Researcher: The target is a eukaryotic metal-dependent protein hydrolase: MTVPAPTIGTHNGTFHCDEALACHMLRVLPRFSASRIVRTRDPATLSTLDVLVDVGAVYDPAALRFDHHQRTFSATLCPAPPRNRTKLSSAGLVYKHFGRDVITHVLRAAGDPAPADHHLDRLFDKDANFMAAVRLAGAEFDDCVLRVARSWLPARAIVAAAMDARAPHHPSGSILVMREWAPWKEHLFDLEREADQVGDVLYVVYKDMTGDTWRLQCVPVEGAAFESRKKLPEPWRGLRDDQLSQLTGIPKCVFVHAAGFIGGNLEFDGAMEMARRAIEMP

The starting design is a 63-residue minibinder: RKMTREELKDHLDMAKFYYQDYVNEGYLPPAKDVDEAIFGFIILEMKPKFDFTEEELEELRNM

Modeller: Every structure and binding verdict here comes from computation rather than experiment.

Researcher: What do the binder mutations E25N, L28M and K49R do to affinity?

Modeller: They sharply reduce predicted affinity. In the parent, E25 pairs with target K185 and hydrogen-bonds to the W184 backbone, K49 pairs with target E227, and L28 has no steady contact. The candidate has no reliable pose, but the shorter asparagine may fall short of E25's partners.

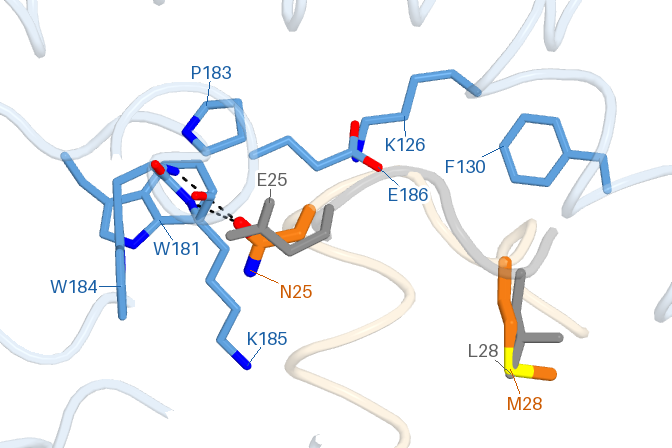
E25N and L28M near target W184 and K185, with old side chains gray, new ones orange and target residues blue. Dashes in these pictures mark polar contacts in a single prediction; only those that persist from model to model count as bonds in the text.

Researcher: How do N24V and F41N look for binding?

Modeller: Poor; predicted binding deteriorates. V24 keeps target W181 and adds S151, A182 and P183, but N41 gives up target F226. The pose shifts, forming some new contacts while binder Y18 also leaves F226 and D10 leaves target H257. Uncovering that aromatic ring may outweigh the gains.

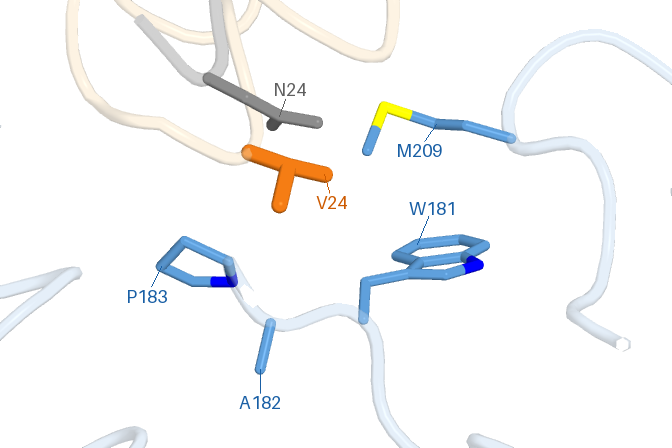
N24V near target W181, A182 and P183, with the old binder laid onto the new pose.

Researcher: Tag D10Q, D21L and Y22F together: better, worse or tie.

Modeller: Worse, by a large predicted margin, with no dependable pose. Leucine cannot replace D21's salt bridge to target K185, a plausible cause. However, D10's contacts with target H257 and A258 are also at stake, while Y22 only grazes target A225.

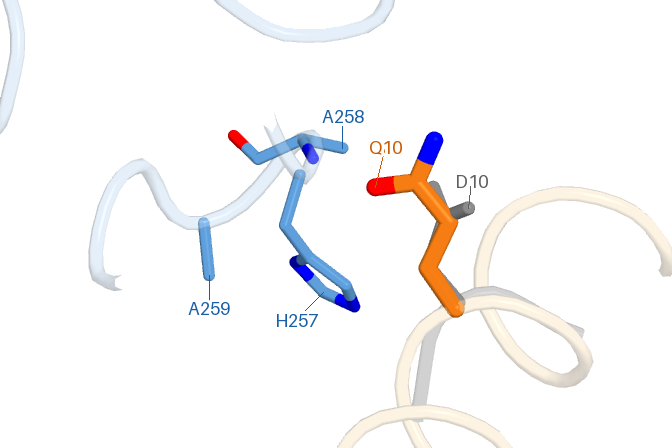
D10Q near target H257 and A258, overlaid on the parent's pose.

Researcher: Claim: F17E, E25D and Y27P make a better binder than the parent. Agree?

Modeller: Disagree; it is predicted to bind far worse, and its placement is uncertain. A charge replaces the ring lying against target F261 and I262, aspartate shortens the reach toward target K185, and proline removes the tyrosine resting on target E186. Each could hurt.

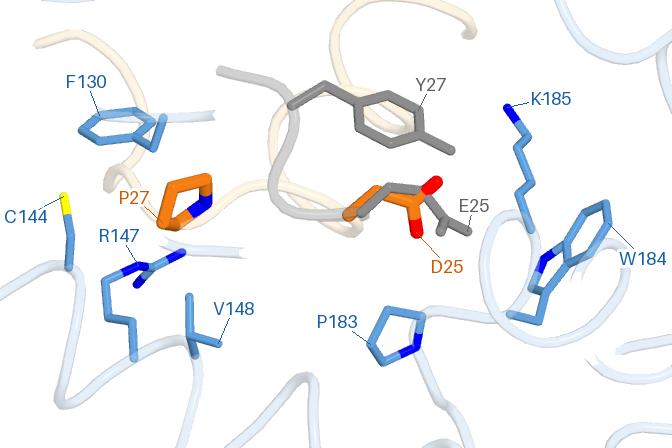
E25D and Y27P near target P183, W184 and K185.

Researcher: Are F17D, Y18W and Y27D predicted to strengthen or weaken binding?

Modeller: To weaken it greatly, leaving no clear pose. Position 17 again brings an acid to a hydrophobic patch, where shedding water is probably costly. Tryptophan may also crowd Y18's place against target F226 and F261, and D27 may repel target E186.

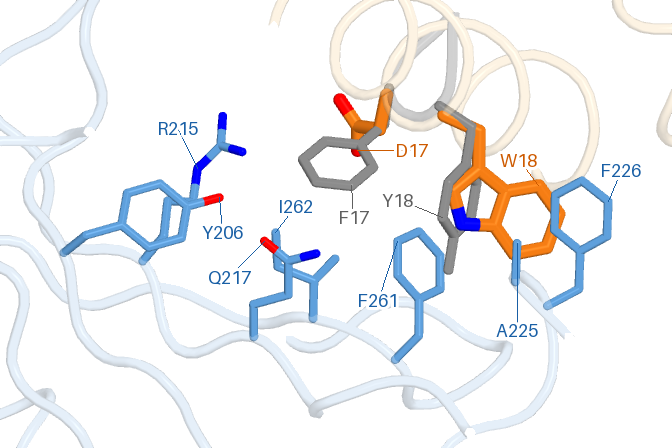
F17D and Y18W near target F226, F261 and I262, overlaid on the parent's pose.

Researcher: Before I order F17L with Y22W, does the pair hurt binding?

Modeller: No, it is predicted to help, and this candidate becomes the parent. L17 keeps target F261 while releasing Q217 and I262, and W22 rests against target A225, which tyrosine only brushes. Binder D21 gains a hydrogen bond to target Q217, and M14 a backbone hydrogen bond with target H257. A smaller hydrophobic residue may let the helix settle, though either mutation could be responsible.

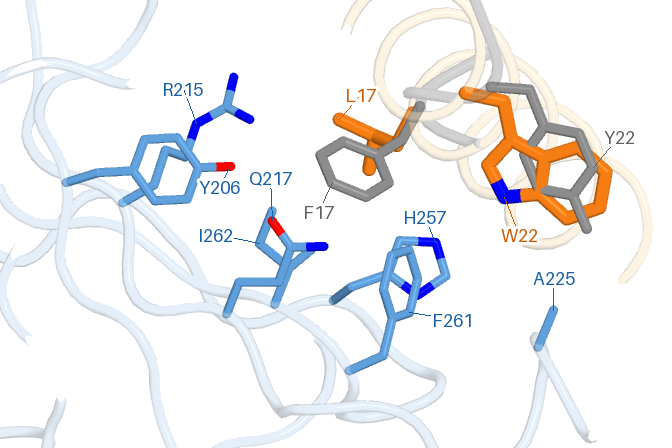
F17L and Y22W near target Q217, A225 and F261.

Researcher: What happens to affinity with M14V, Y18R and F41T?

Modeller: Predicted affinity falls steeply, and no trustworthy pose emerges. All three parent residues touch target F226, and M14 and Y18 also meet target F261. Two short branched side chains and a charged one probably dismantle that hydrophobic cluster.

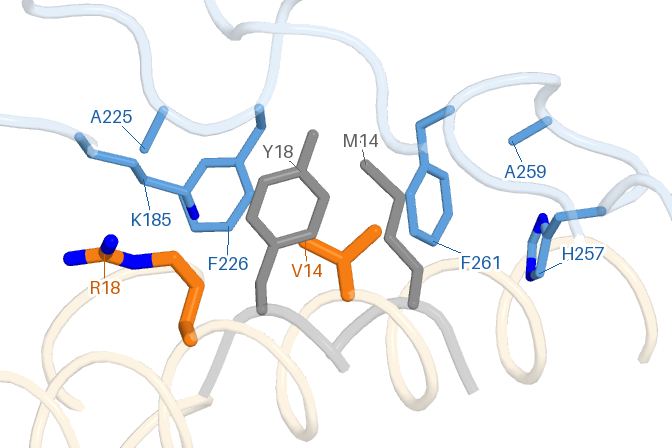
M14V and Y18R near target F226 and F261.

Researcher: How does Y27N with M46P look?

Modeller: Very poor; modelled binding deteriorates badly, without a settled pose. Y27 only skims the target in this parent, whereas M46 lies against target F226. Proline lacks the backbone hydrogen a helix needs, so it may disrupt the binder's second helix.

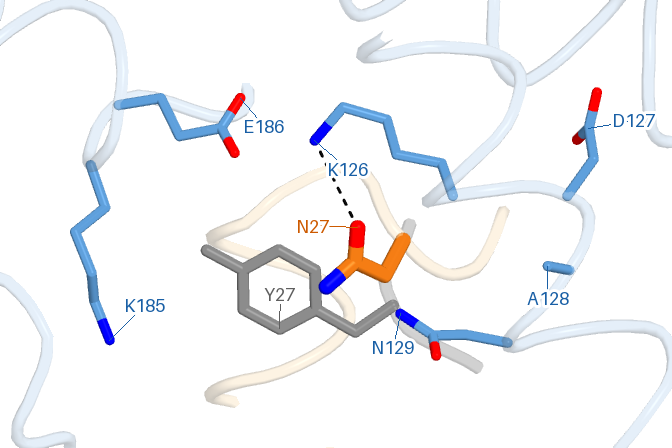
Y27N near target K126, N129 and E186.

Researcher: Better, worse or tie for D13M, M14F and D21G?

Modeller: Far worse, by prediction, and the candidate cannot be placed reliably. Glycine removes D21's links to target K185 and Q217 and may loosen the helix. D13 and M14 both adjoin target H257, where a rigid phenylalanine might fit less easily than methionine.

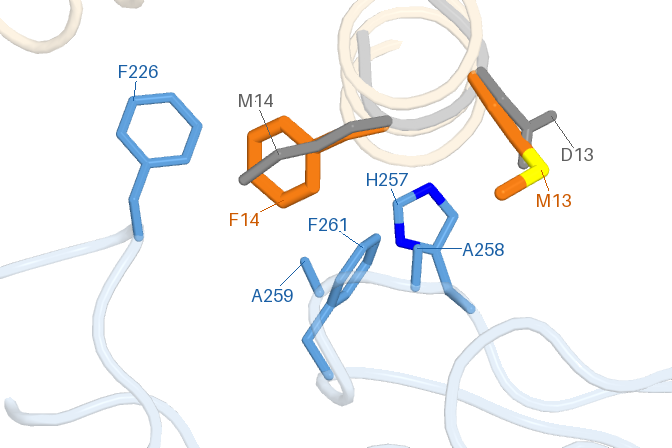
M14F and D13M near target H257 and F261, overlaid on the parent's pose.

Researcher: Claim: H11Y, Y18M and E25Q beat the parent. Agree or disagree?

Modeller: Agree, predicted binding improves, and all three carry forward. M18 keeps target F226 and F261 and adds A225. Q25 loses the salt bridge to target K185 but retains hydrogen bonds to the W184 and K185 backbone, suggesting that reach matters more than charge. Position 11 has no steady contact before or after. The individual contributions remain unresolved.

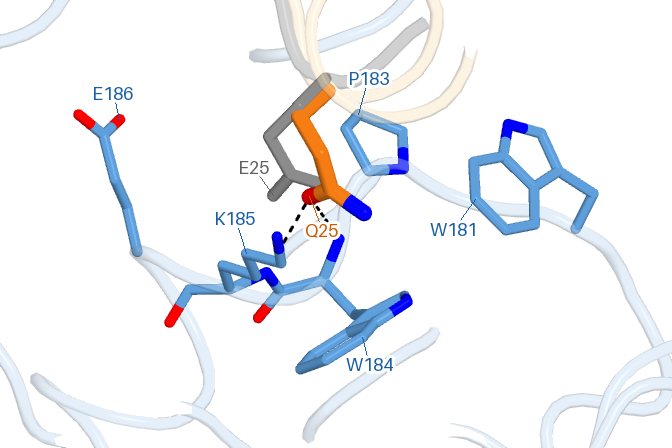
E25Q near target P183, W184 and K185.

Researcher: Should D21G, L44M and F50L strengthen or weaken binding?

Modeller: They are predicted to weaken it severely, with no convincing pose. D21's polar links disappear again, and leucine replaces a ring lying against target F226. L44 hardly reaches target R135, making that mutation a less likely cause.

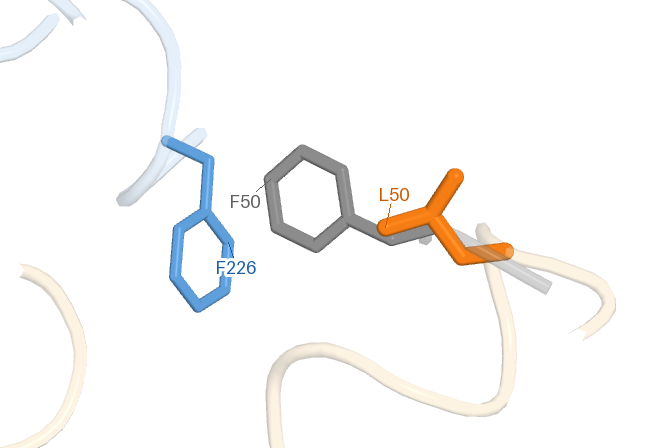
F50L beside target F226, overlaid on the parent's pose.

Researcher: Before D10A and Q25D go on the order sheet, do they hurt?

Modeller: Yes, computed binding suffers greatly, and the pose is unresolved. Aspartate may be too short for Q25's hydrogen bonds to the target backbone. Alanine also removes a polar side chain beside target H257 and A258, so either change may contribute.

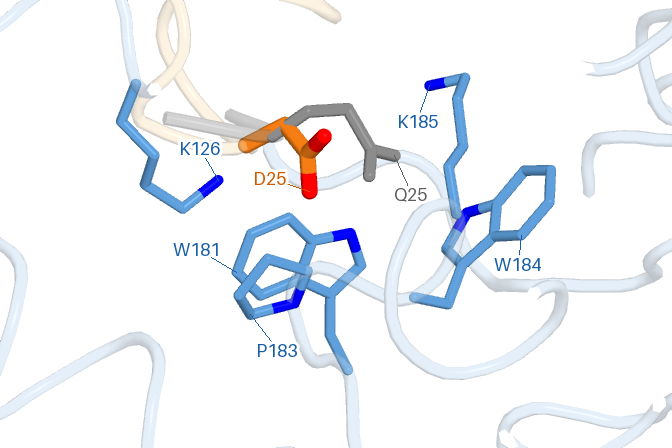
Q25D near target W184 and K185.

Researcher: What do D10N, D13E and L44E do to affinity?

Modeller: They raise predicted affinity, giving a new parent. N10 preserves the backbone hydrogen bond with target H257 and the contact with A258. E13 stays against H257 and adds a salt bridge to target R240, plausibly because glutamate reaches one carbon farther. E44 makes no steady contact. The bridge is an appealing explanation, but it is not tested alone.

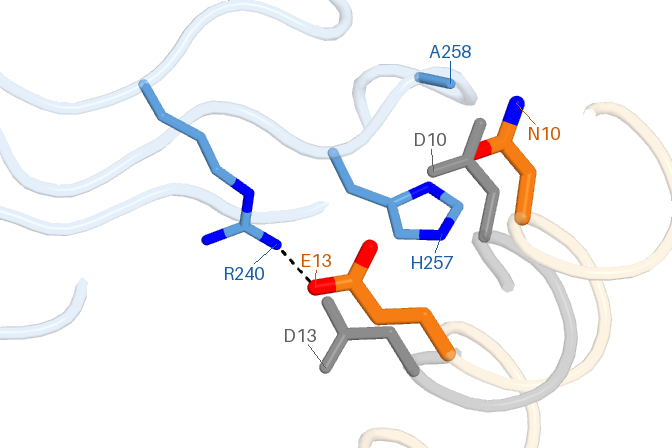
D10N and D13E near target R240, H257 and A258.

Researcher: How do N10S and F50R look?

Modeller: Very poor; expected binding drops sharply, with no credible pose. Arginine puts a charge where F50 meets target F226, and serine may not preserve N10's fit beside target H257 and A258.

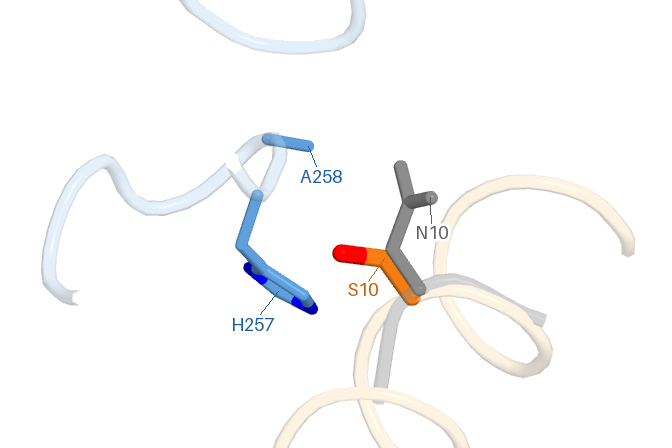
N10S near target H257 and A258, overlaid on the parent's pose.

Researcher: Tag E13R, D21S and G26Q: better, worse or tie.

Modeller: Much worse in the prediction, which leaves the pose uncertain. Salt bridges to target R240 and K185 both lose their acids, and R13 may repel R240. G26 scarcely contacts the target, though its flexibility could matter to the binder's loop.

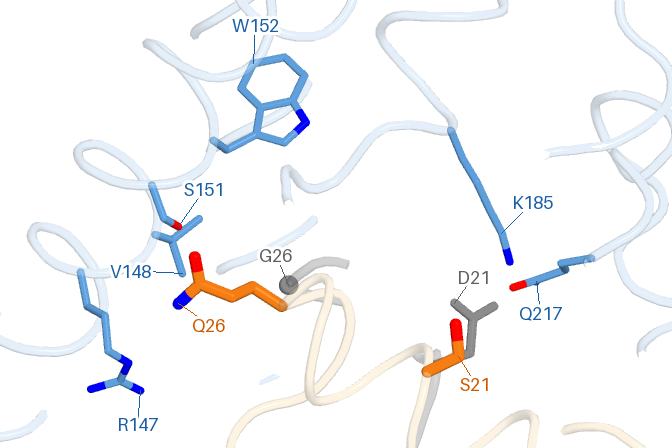
G26Q and D21S near target R147, K185 and Q217, overlaid on the parent's pose.

Researcher: Claim: M18Y, W22Y and Q25E improve on the parent. Agree?

Modeller: Disagree; restoring these starting residues is predicted to make binding far worse. Y18 keeps target F226 and F261, but neither tyrosine holds target A225. E25 regains its salt bridge to target K185, yet the pose shifts, separating binder M14 from target H257 and binder P29 from target F130. The extra charge pair apparently cannot offset the altered fit.

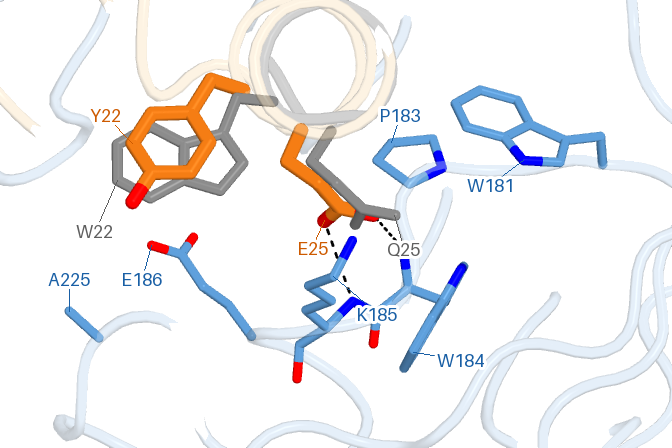
Q25E and W22Y near target K185 and A225.

Researcher: Which design comes out best overall?

Modeller: The one carrying D10N, H11Y, D13E, F17L, Y18M, Y22W, E25Q and L44E, with a confidently modelled interface and far better predicted binding than the start: RKMTREELKNYLEMAKLMYQDWVNQGYLPPAKDVDEAIFGFIIEEMKPKFDFTEEELEELRNM

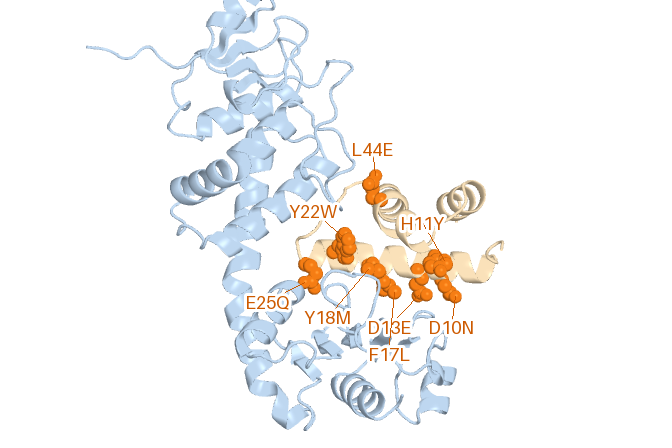
The final complex, with the target pale blue, the binder pale orange and side chains that differ from the start as orange spheres.

Researcher: What does this target want from a binder?

Modeller: The predictions favor hydrophobic cover for target F226 and F261. Binder M14, L17 and M18 supply it from the first helix, while F41, M46 and F50 gather around F226 from the second, alongside E45 and K49.

Around that core, they favor polar side chains of suitable length. Binder E13, D21 and K49 pair with target R240, K185 and E227, respectively. Glutamine at binder position 25 reaches the target backbone at W184 and K185, and asparagine or aspartate at position 10 sits beside target H257.

They disfavor candidates with charges at binder positions 17, 18 or 50, small polar residues at 41, shorter side chains at 25, no acid at 13 or 21, or proline at 46. Since every mutation comes with others, these are inferences from combinations rather than established single-residue rules.